An antibody Fv against the tRNA lysidine(34) synthetase TilS

This site posed a problem of mixed chemistry. Acidic and basic side chains sat close together in its loops and strands, beside patches of leucine, methionine and aromatic residues. A binder had to cover the greasy parts while accommodating the charges and backbone groups around them. The target was the tRNA lysidine(34) synthetase TilS from Bacillota, possibly just one domain of it, and the binder was an antibody Fv. All structures and changes in binding described here came from prediction, not from experiment.

Target sequence: MQVFPIKVGQTQIINHRKFSLLEDERSFTLTVENTPHEITLRTRRSGDKLLLSNGQHQKLSKRFINEKIPEYERDNYLILLFDNQIVWVEKIYNMSDYLKKGSKHYKIKLD

Starting design: VH: EVQLVESGGGLIQPGGSLRLSCAASGLSLSFSFLHWVRQAPGKGLEWVSVLSFTGSTNYADSVKGRFTISRNNSKNTLYLQMNSLRAEDTAIYYCARLDDIDSFSWGQGTLVTVSS VL: DIQMTQSPSSVSASVGDRVTITCRASQGIDDELAWYQQKPGKAPQLLIYAASNLESGVPPRFSGSGSGTDFTLTITSLQPEDFASYYCQQTYNTSAYTFGGGTKVEIK

Predicted structure:
Amino acid sequence: MQVFPIKVGQTQIINHRKFSLLEDERSFTLTVENTPHEITLRTRRSGDKLLLSNGQHQKLSKRFINEKIPEYERDNYLILLFDNQIVWVEKIYNMSDYLKKGSKHYKIKLD
Amino acid sequence: EVQLVESGGGLIQPGGSLRLSCAASGLSLSFSFLHWVRQAPGKGLEWVSVLSFTGSTNYADSVKGRFTISRNNSKNTLYLQMNSLRAEDTAIYYCARLDDIDSFSWGQGTLVTVSS
Amino acid sequence: DIQMTQSPSSVSASVGDRVTITCRASQGIDDELAWYQQKPGKAPQLLIYAASNLESGVPPRFSGSGSGTDFTLTITSLQPEDFASYYCQQTYNTSAYTFGGGTKVEIK
């Protein structure tokens, strides 16, 4: 597991890719109800779980298998957490898919 | 600093009602699965209820139809409405917040005593 | 709901002893089991998640093992601060997180 520094509005270089998290009302990837107190950007750790609708969850390892992501790529997938909850996993998970609306809007850029 | 602080416990007669509150600071409850867990004096932990980030709820069989979990996201507060209280509901009630590895962050608990 | 059967209910041991606590689920839960330590008058604290992963700051004398239905928490060299109650919790069914009955560890 690798943990990266993150600040809203700053661009970071991670494994030769540019990552940024921006507030953007017009073009956004992620919408939530409240501003988080803590934002974490990291790679996977053992036991990671994705929260789904209706009180269900799914192991991140199972999501990688279902999405047919090769083992050697999985440690490079970026994971965004708000207040220690996974809200987004690169290409494969977005908590906003289960939320019908929100008042805080973020754009995730990854080159 | 993340804190969960329960309140609203006390002494109540059987058949009465009580509402517990859990105020959170240092985190937003809107991203979370939120739980109540209770512990009768000298006994083990008993899961009571869950509220998901989408608003879905579930309850232990021992409290279904009597207890209601809810939250107010603008006050960052979780609630447990307890109706038709019985002596066996006597316990310390903890609120707990589930993280990304299914680990609970716990409050300090609030005591509910149901007796004649 | 998934029933968690934990044993023993209590154990008395000396400092330096090896203590083993077991937990059995009423159905397969893969590795989705947590272990908690609770000291008197305090809220529970996480020791082990996903059956075998130590939480940050937990001493290496604690270890967890098992999958499916049978799980074990081991303390390899009991210390005075390990006097506490221990609980397993299944995390497989997120609609009804259930706990084992608990094990009280007493230091002689």

Residues were numbered sequentially along each chain, not by an antibody scheme. Each design was built on the template, meaning the best design so far, and compared with it.

1. The first design combined heavy-chain R97N with light-chain Y97W. The arginine had hydrogen-bonded to the backbone of target D83, while the tyrosine had only grazed target H57. The pair ranked far lower than the template. No reliable pose emerged; asparagine may have been too short to reach that backbone, though the tryptophan could also have contributed.

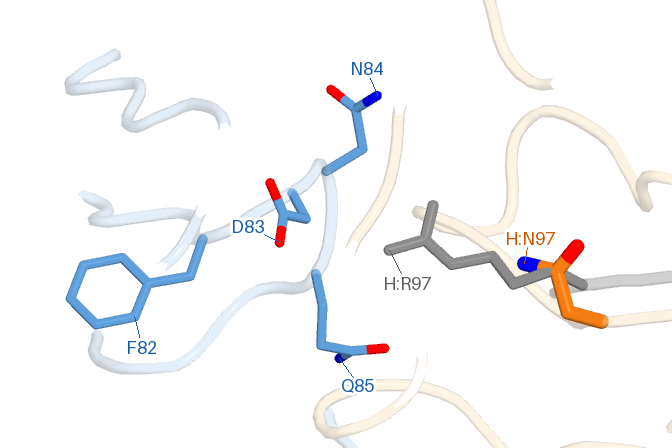
Heavy-chain R97N near target F82, D83, N84 and Q85, with the old side chain gray, the new one orange and target residues blue. Throughout, dashed lines are the polar contacts of just the one model drawn; the text counts only contacts that most of the models share.

2. Next came heavy-chain F33T+R97Q with light-chain T94L. F33 had rested on target L51 and G55, R97 had bonded to the target D83 backbone, and T94 had bonded to the target G55 backbone while touching H57. This was a far poorer predicted binder. The new threonine and glutamine hardly reached the target, and the leucine lay against target G55, Q56 and H57 without a hydrogen bond. Light-chain E32 also lost its bond to target H57, so lost polar contacts were a plausible cause.

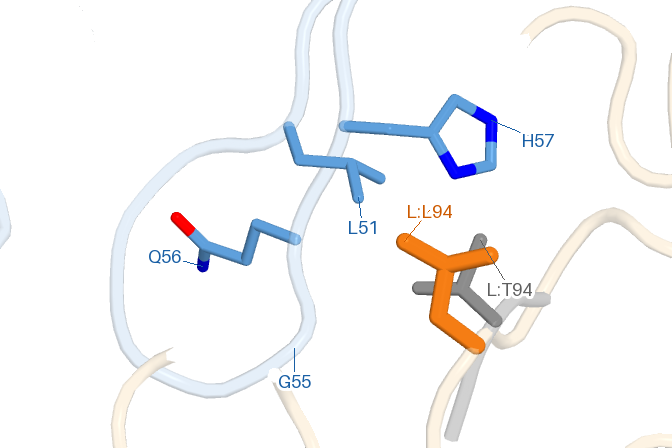
Light-chain T94L beside target L51, G55, Q56 and H57.

3. Heavy-chain R97N was paired with light-chain T94L, replacing the residues that bonded to the backbone at target D83 and G55, respectively. The design underperformed badly in silico. Its placement was uncertain, but leucine has no hydroxyl to stand in for threonine's, and both backbone attachments may have gone together.

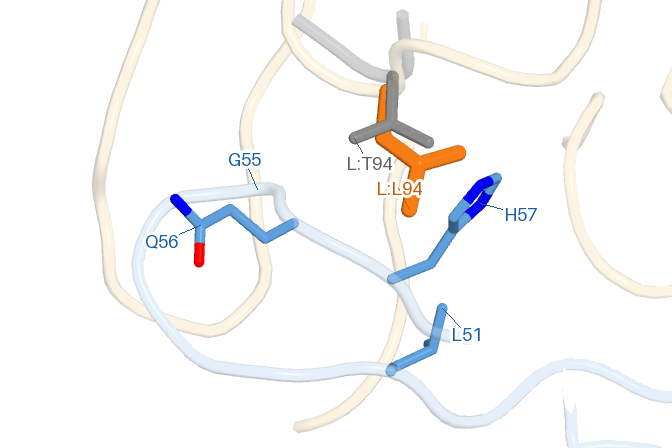
Light-chain T94L, laid onto the earlier design's pose, with target L51, G55, Q56 and H57.

4. Heavy-chain F31L came with light-chain T91D. F31 had nestled among target V32, P36, F82, D83 and Q85, whereas T91 had only brushed target K49 and H57. The combination was computed to be highly unfavorable. There was no trustworthy structure to inspect. Leucine might have filled the ring's space poorly, or the new aspartate might have crowded an already acidic binder surface.

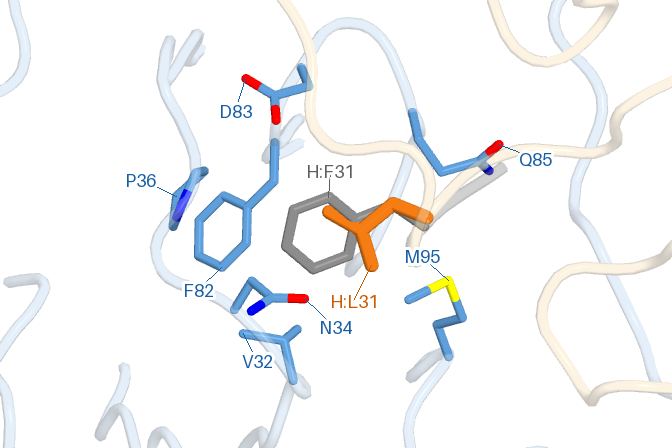
Heavy-chain F31L among target V32, P36, F82, D83 and Q85.

5. In heavy-chain S28N+D100K, the serine had made a backbone hydrogen bond to target D83. The aspartate had formed salt bridges with target R42 and R45, sat near the like charge of D48, and paired its backbone with those of K49 and N84. The design was expected to be a much weaker binder. It found no convincing pose, perhaps because lysine brought a positive charge up against two arginines.

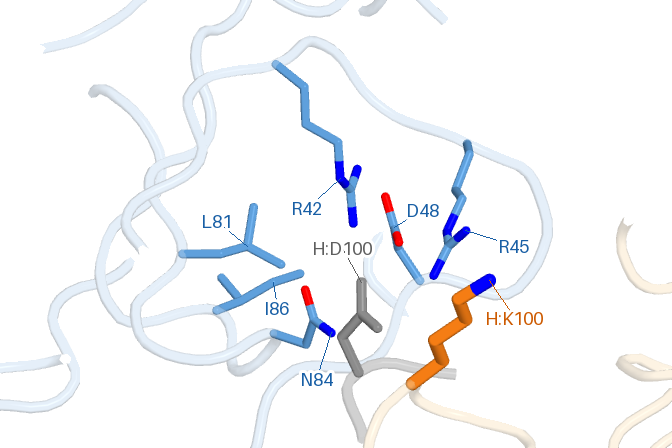
Heavy-chain D100K, laid onto the earlier design's pose, near target R42, R45, D48 and N84.

6. Heavy-chain F31L+F53Y was joined by light-chain S95Y. F31 had occupied the patch around target P36 and F82, F53 had lain against target L51, M95, Y98 and L99, and S95 had skimmed target G55. The design ranked far lower. With no dependable pose, I could only suspect that a smaller side chain in one greasy patch and a hydroxyl in the other had spoiled the fit.

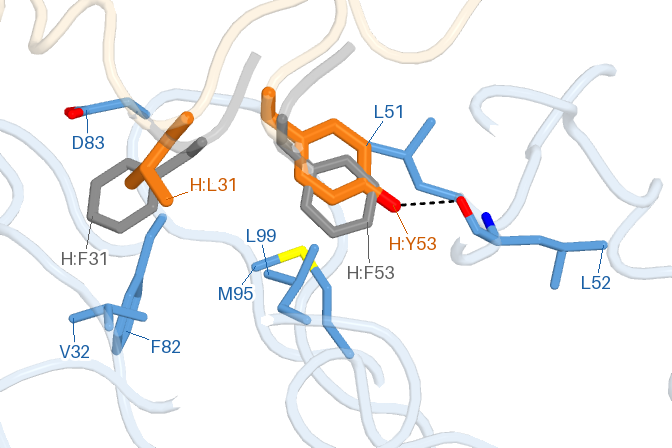
Heavy-chain F31L+F53Y with target V32, L51, F82, M95 and L99.

7. Heavy-chain L27M+F53V changed a leucine that leaned on target D83 and the ring that covered target L51, M95, Y98 and L99. A much poorer predicted binder resulted. Its contacts could not be established, but valine was probably too small to span the surface that phenylalanine had covered.

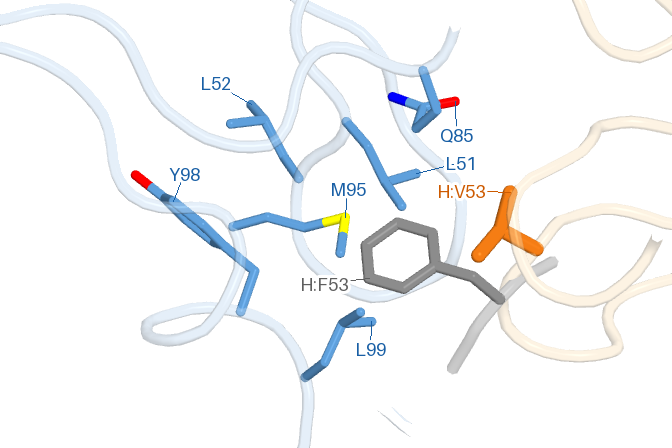
Heavy-chain F53V facing target L51, M95, Y98 and L99.

8. Heavy-chain L27N+S28N altered neighbors in CDR-H1 that both met target D83, one by packing and the other through a backbone hydrogen bond. This design fell far below the template in silico. The complex was not clearly defined. Since backbone bonds depend on loop shape, the asparagines may have changed how the loop presented itself.

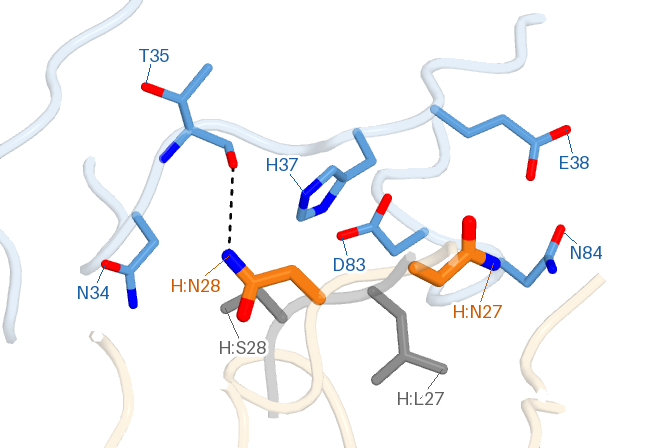
Heavy-chain L27N+S28N near target N34, H37, D83 and N84.

9. Heavy-chain F31R+D99Y was combined with light-chain Y49W. F31 had sat in the patch around target V32, P36 and F82, while D99 had lightly touched target N84 and Q85, and Y49 target S46. These mutations were computed to be very unfavorable. No credible pose was found. Burying arginine in a largely nonpolar patch would be costly, although either new ring could also have interfered.

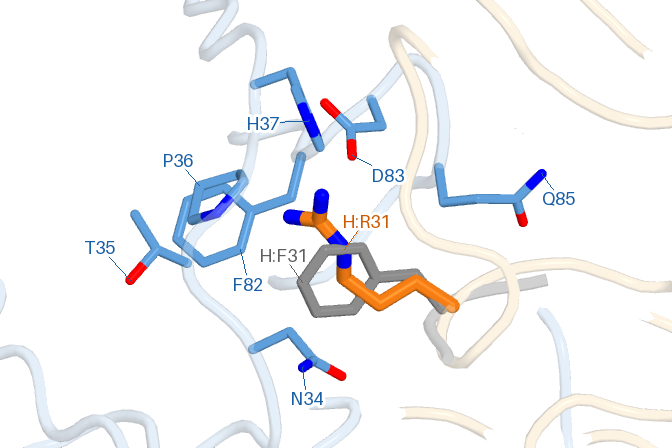
Heavy-chain F31R, laid onto the earlier design's pose, among target N34, P36, F82 and D83.

10. Heavy-chain T54I+D100V came with light-chain E32D. T54 had grazed target S53, N54 and Y98. D100 had bridged to target R42 and R45, close to D48, and E32 had touched target K49 and K59, with a salt bridge to K49 and a hydrogen bond to H57. The design was a better predicted binder and became the template. I54 settled against target S53. V100 gave up the salt bridges but kept the backbone bonds to target K49 and N84, adding I86 to its packing against L81 and N84. D32 bridged to both target lysines, and light-chain Y97 gained a bond to target H57. Better packing and relief from repulsion by target D48 may have helped, but no mutation was tested alone.

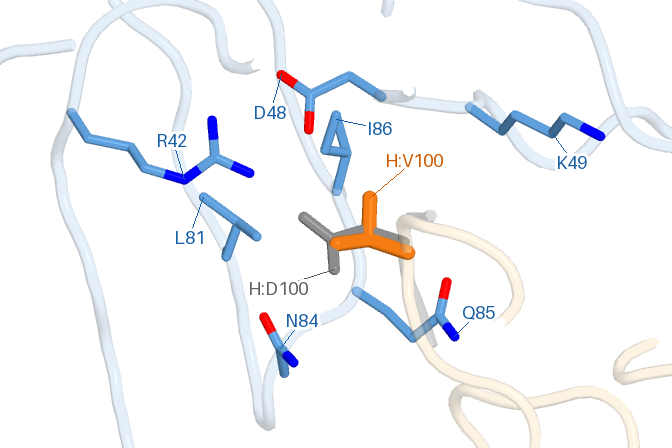
Heavy-chain D100V with target R42, D48, K49, L81, N84 and I86.

11. On this template, heavy-chain I101E was paired with light-chain Y49Q. The isoleucine had lain against target R45 and G47, and the tyrosine had brushed target R45 and S46. The pair ranked much lower. E101 formed a salt bridge with target R45 but also approached D48, while Q49 made no lasting contact. Heavy-chain F31 and L98 both lost touch with target Q85. The bridge apparently could not repay the repulsion and lost contacts.

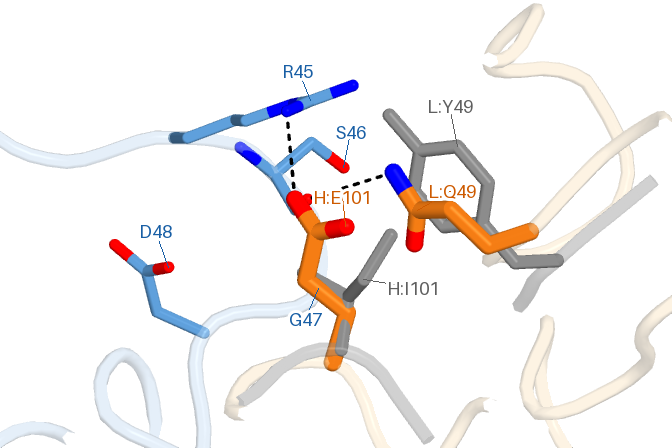
Heavy-chain I101E and light-chain Y49Q beside target R45, S46, G47 and D48.

12. Heavy-chain D99E+D102S changed two aspartates in CDR-H3. D99 had hydrogen-bonded to target N84, and D102 had made a salt bridge with target K49 and a hydrogen bond to H57. The design was expected to be a weaker binder. E99 scarcely met target N84, and S102 held K49 without the charge pairing and no longer bonded to H57. Heavy-chain V100 also lost its backbone bond and packing with target N84, suggesting that the loop had shifted.

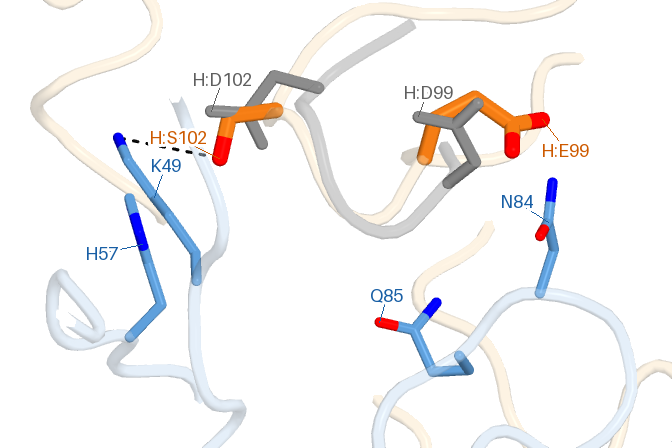
Heavy-chain D99E+D102S with target K49, H57, N84 and Q85.

13. In heavy-chain L27P+S52N, the leucine had rested on target D83 and the serine had been at the edge of contact with target G55. The design underperformed by a wide margin in silico. Its pose was unresolved. Proline may have distorted CDR-H1, and asparagine may have been awkward in the serine's place.

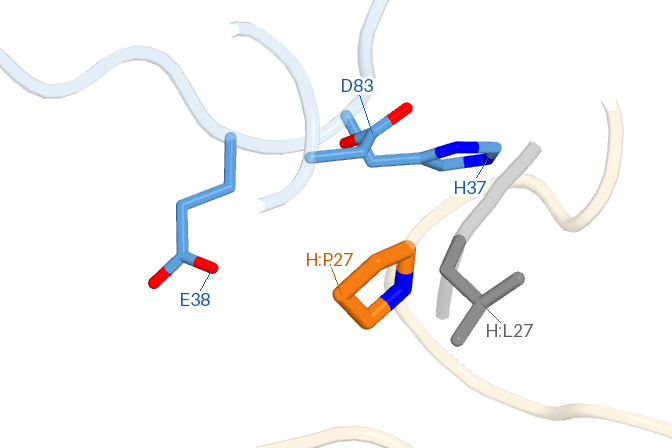
Heavy-chain L27P near target H37, E38 and D83.

14. Heavy-chain S52P+R97T replaced the serine near target G55 and the arginine bonded to the target D83 backbone. It was a far poorer predicted binder. Neither new residue kept a stable contact, and heavy-chain F31, F53 and V100 lost packing on target Q85, L52 and N84, respectively. Like asparagine and glutamine, threonine probably lacked arginine's reach, though the proline shared the suspicion.

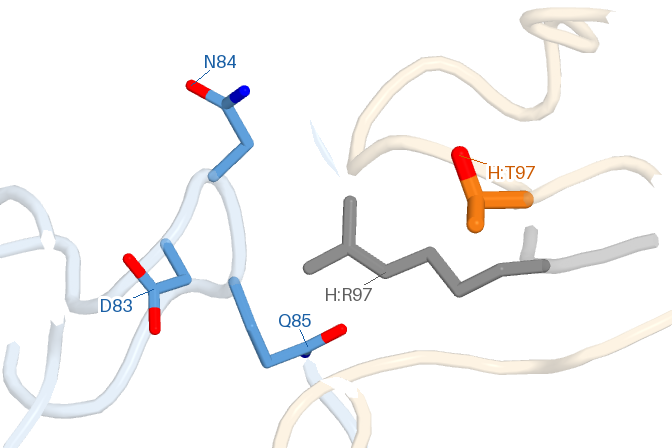
Heavy-chain R97T beside target D83, N84 and Q85.

15. Heavy-chain F31N+F33W changed two rings. F31 had filled the patch around target V32, P36 and F82, and F33 had covered target L51, G55, Q56 and H57. The result ranked far below the template. No firm pose was obtained. Asparagine offered little nonpolar surface at position 31, and tryptophan may have been too bulky at 33.

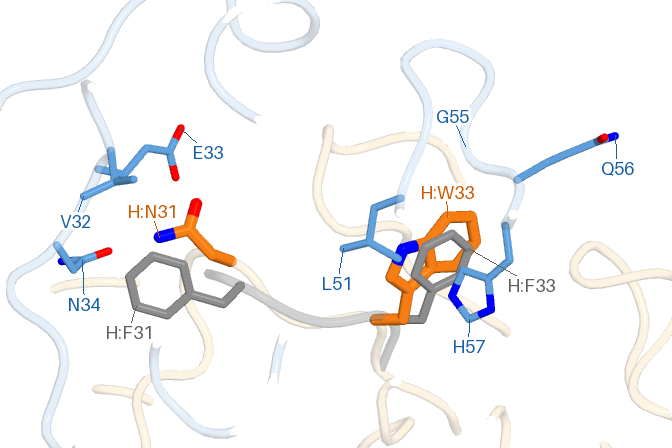
Heavy-chain F31N+F33W, laid onto the earlier design's pose, with target V32, N34, L51, G55 and H57.

16. Heavy-chain D99Y+V100L+D102P reworked CDR-H3. D99 had bonded to target N84, V100 had paired with the target backbone at K49 and N84, and D102 had engaged target K49 and H57. The set was computed to be strongly unfavorable. Without a reliable structure the cause stayed open, but two larger side chains and a proline could have disrupted the backbone pairing.

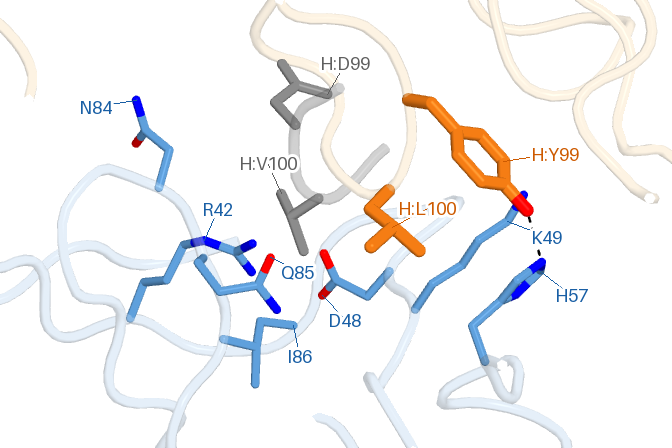
Heavy-chain D99Y+V100L near target D48, K49, N84, Q85 and I86.

17. In heavy-chain F33D+L98G, the phenylalanine had covered target L51, G55, Q56 and H57, and the leucine had made a backbone hydrogen bond to target Q85. This design far outperformed the template in silico and replaced it. D33 hydrogen-bonded to target H57, while G98 barely reached Q85. Heavy-chain S32 gained a bond to target Q85 as heavy-chain F31 lost its packing there. Aspartate may have suited the histidine in a way threonine and tryptophan had not, and glycine may have let the loops settle, but their contributions could not be separated.

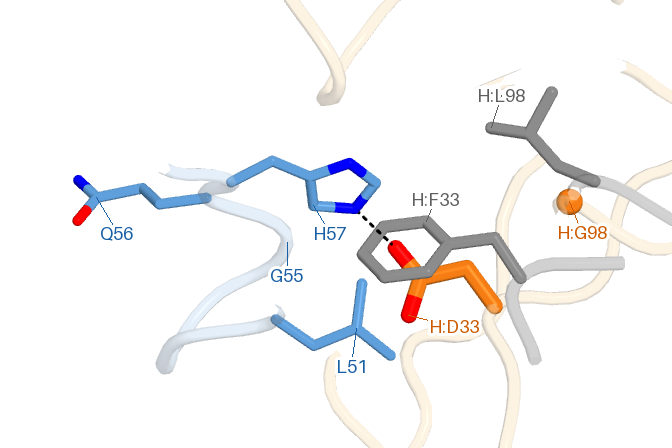
Heavy-chain F33D+L98G with target L51, G55, Q56 and H57.

18. Heavy-chain S52R+S56L+V100L followed. S52 had skimmed target G55, S56 had skimmed target N54 and G55, and V100 had paired with the target backbone at K49 and N84 while packing on L81, N84 and I86. The design was expected to be a far weaker binder. R52 bonded to the target G55 backbone and L56 touched target N54, but L100 lay against target D48 and kept only the K49 backbone bond. Heavy-chain S28, S32 and D33 lost their bonds to target D83, Q85 and H57, respectively. Despite fresh packing elsewhere, the bulkier residues seemed to have displaced the interface.

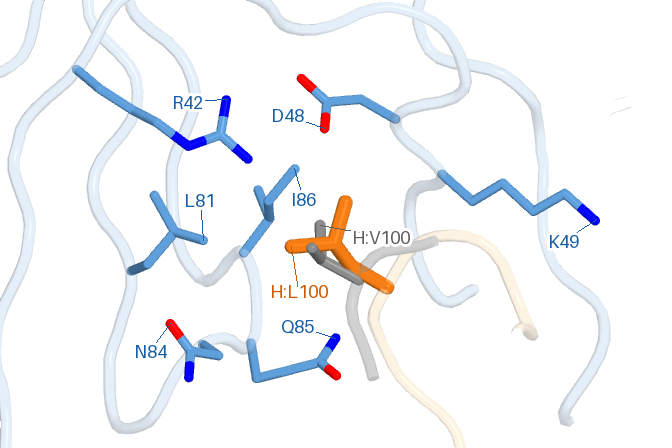
Heavy-chain V100L among target D48, K49, L81, N84 and I86.

The best design was therefore design 17, carrying heavy-chain F33D+T54I+L98G+D100V and light-chain E32D. It ranked far higher than the start, and its interface was predicted with confidence.

Final design: VH: EVQLVESGGGLIQPGGSLRLSCAASGLSLSFSDLHWVRQAPGKGLEWVSVLSFIGSTNYADSVKGRFTISRNNSKNTLYLQMNSLRAEDTAIYYCARGDVIDSFSWGQGTLVTVSS VL: DIQMTQSPSSVSASVGDRVTITCRASQGIDDDLAWYQQKPGKAPQLLIYAASNLESGVPPRFSGSGSGTDFTLTITSLQPEDFASYYCQQTYNTSAYTFGGGTKVEIK

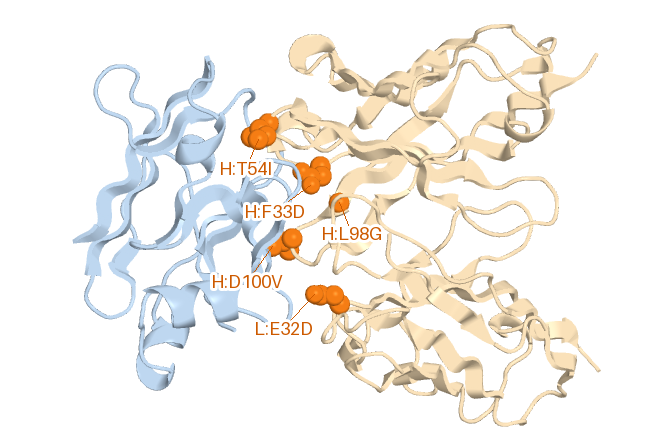
The whole final complex, with the target pale blue, the binder pale orange and side chains that differ from the start as orange spheres.

So what did this target want? Because mutations always came in groups, the lessons were inferences. The predictions favored phenylalanine at heavy-chain 31, against target V32, P36 and F82, and at heavy-chain 53, against target L51, M95, Y98 and L99, with isoleucine beside it at 54. They favored a compact valine at heavy-chain 100, packing on target L81 and I86 while its backbone paired with K49 and N84, and a glycine at heavy-chain 98.

Among polar contacts, they favored keeping heavy-chain R97, L27 and S28 around target D83, and light-chain T94 at the target G55 backbone. Aspartates suited the target's lysines and histidine: heavy-chain 33 at H57, heavy-chain 102 at K49 and H57, and light-chain 30, 31 and 32 at K59, with 32 also reaching K49.

The predictions argued against replacing heavy-chain F31 or F53, shortening heavy-chain R97, putting leucine or lysine at heavy-chain 100, adding prolines to the contacting loops, and placing an acid near target D48, even when it gained a salt bridge.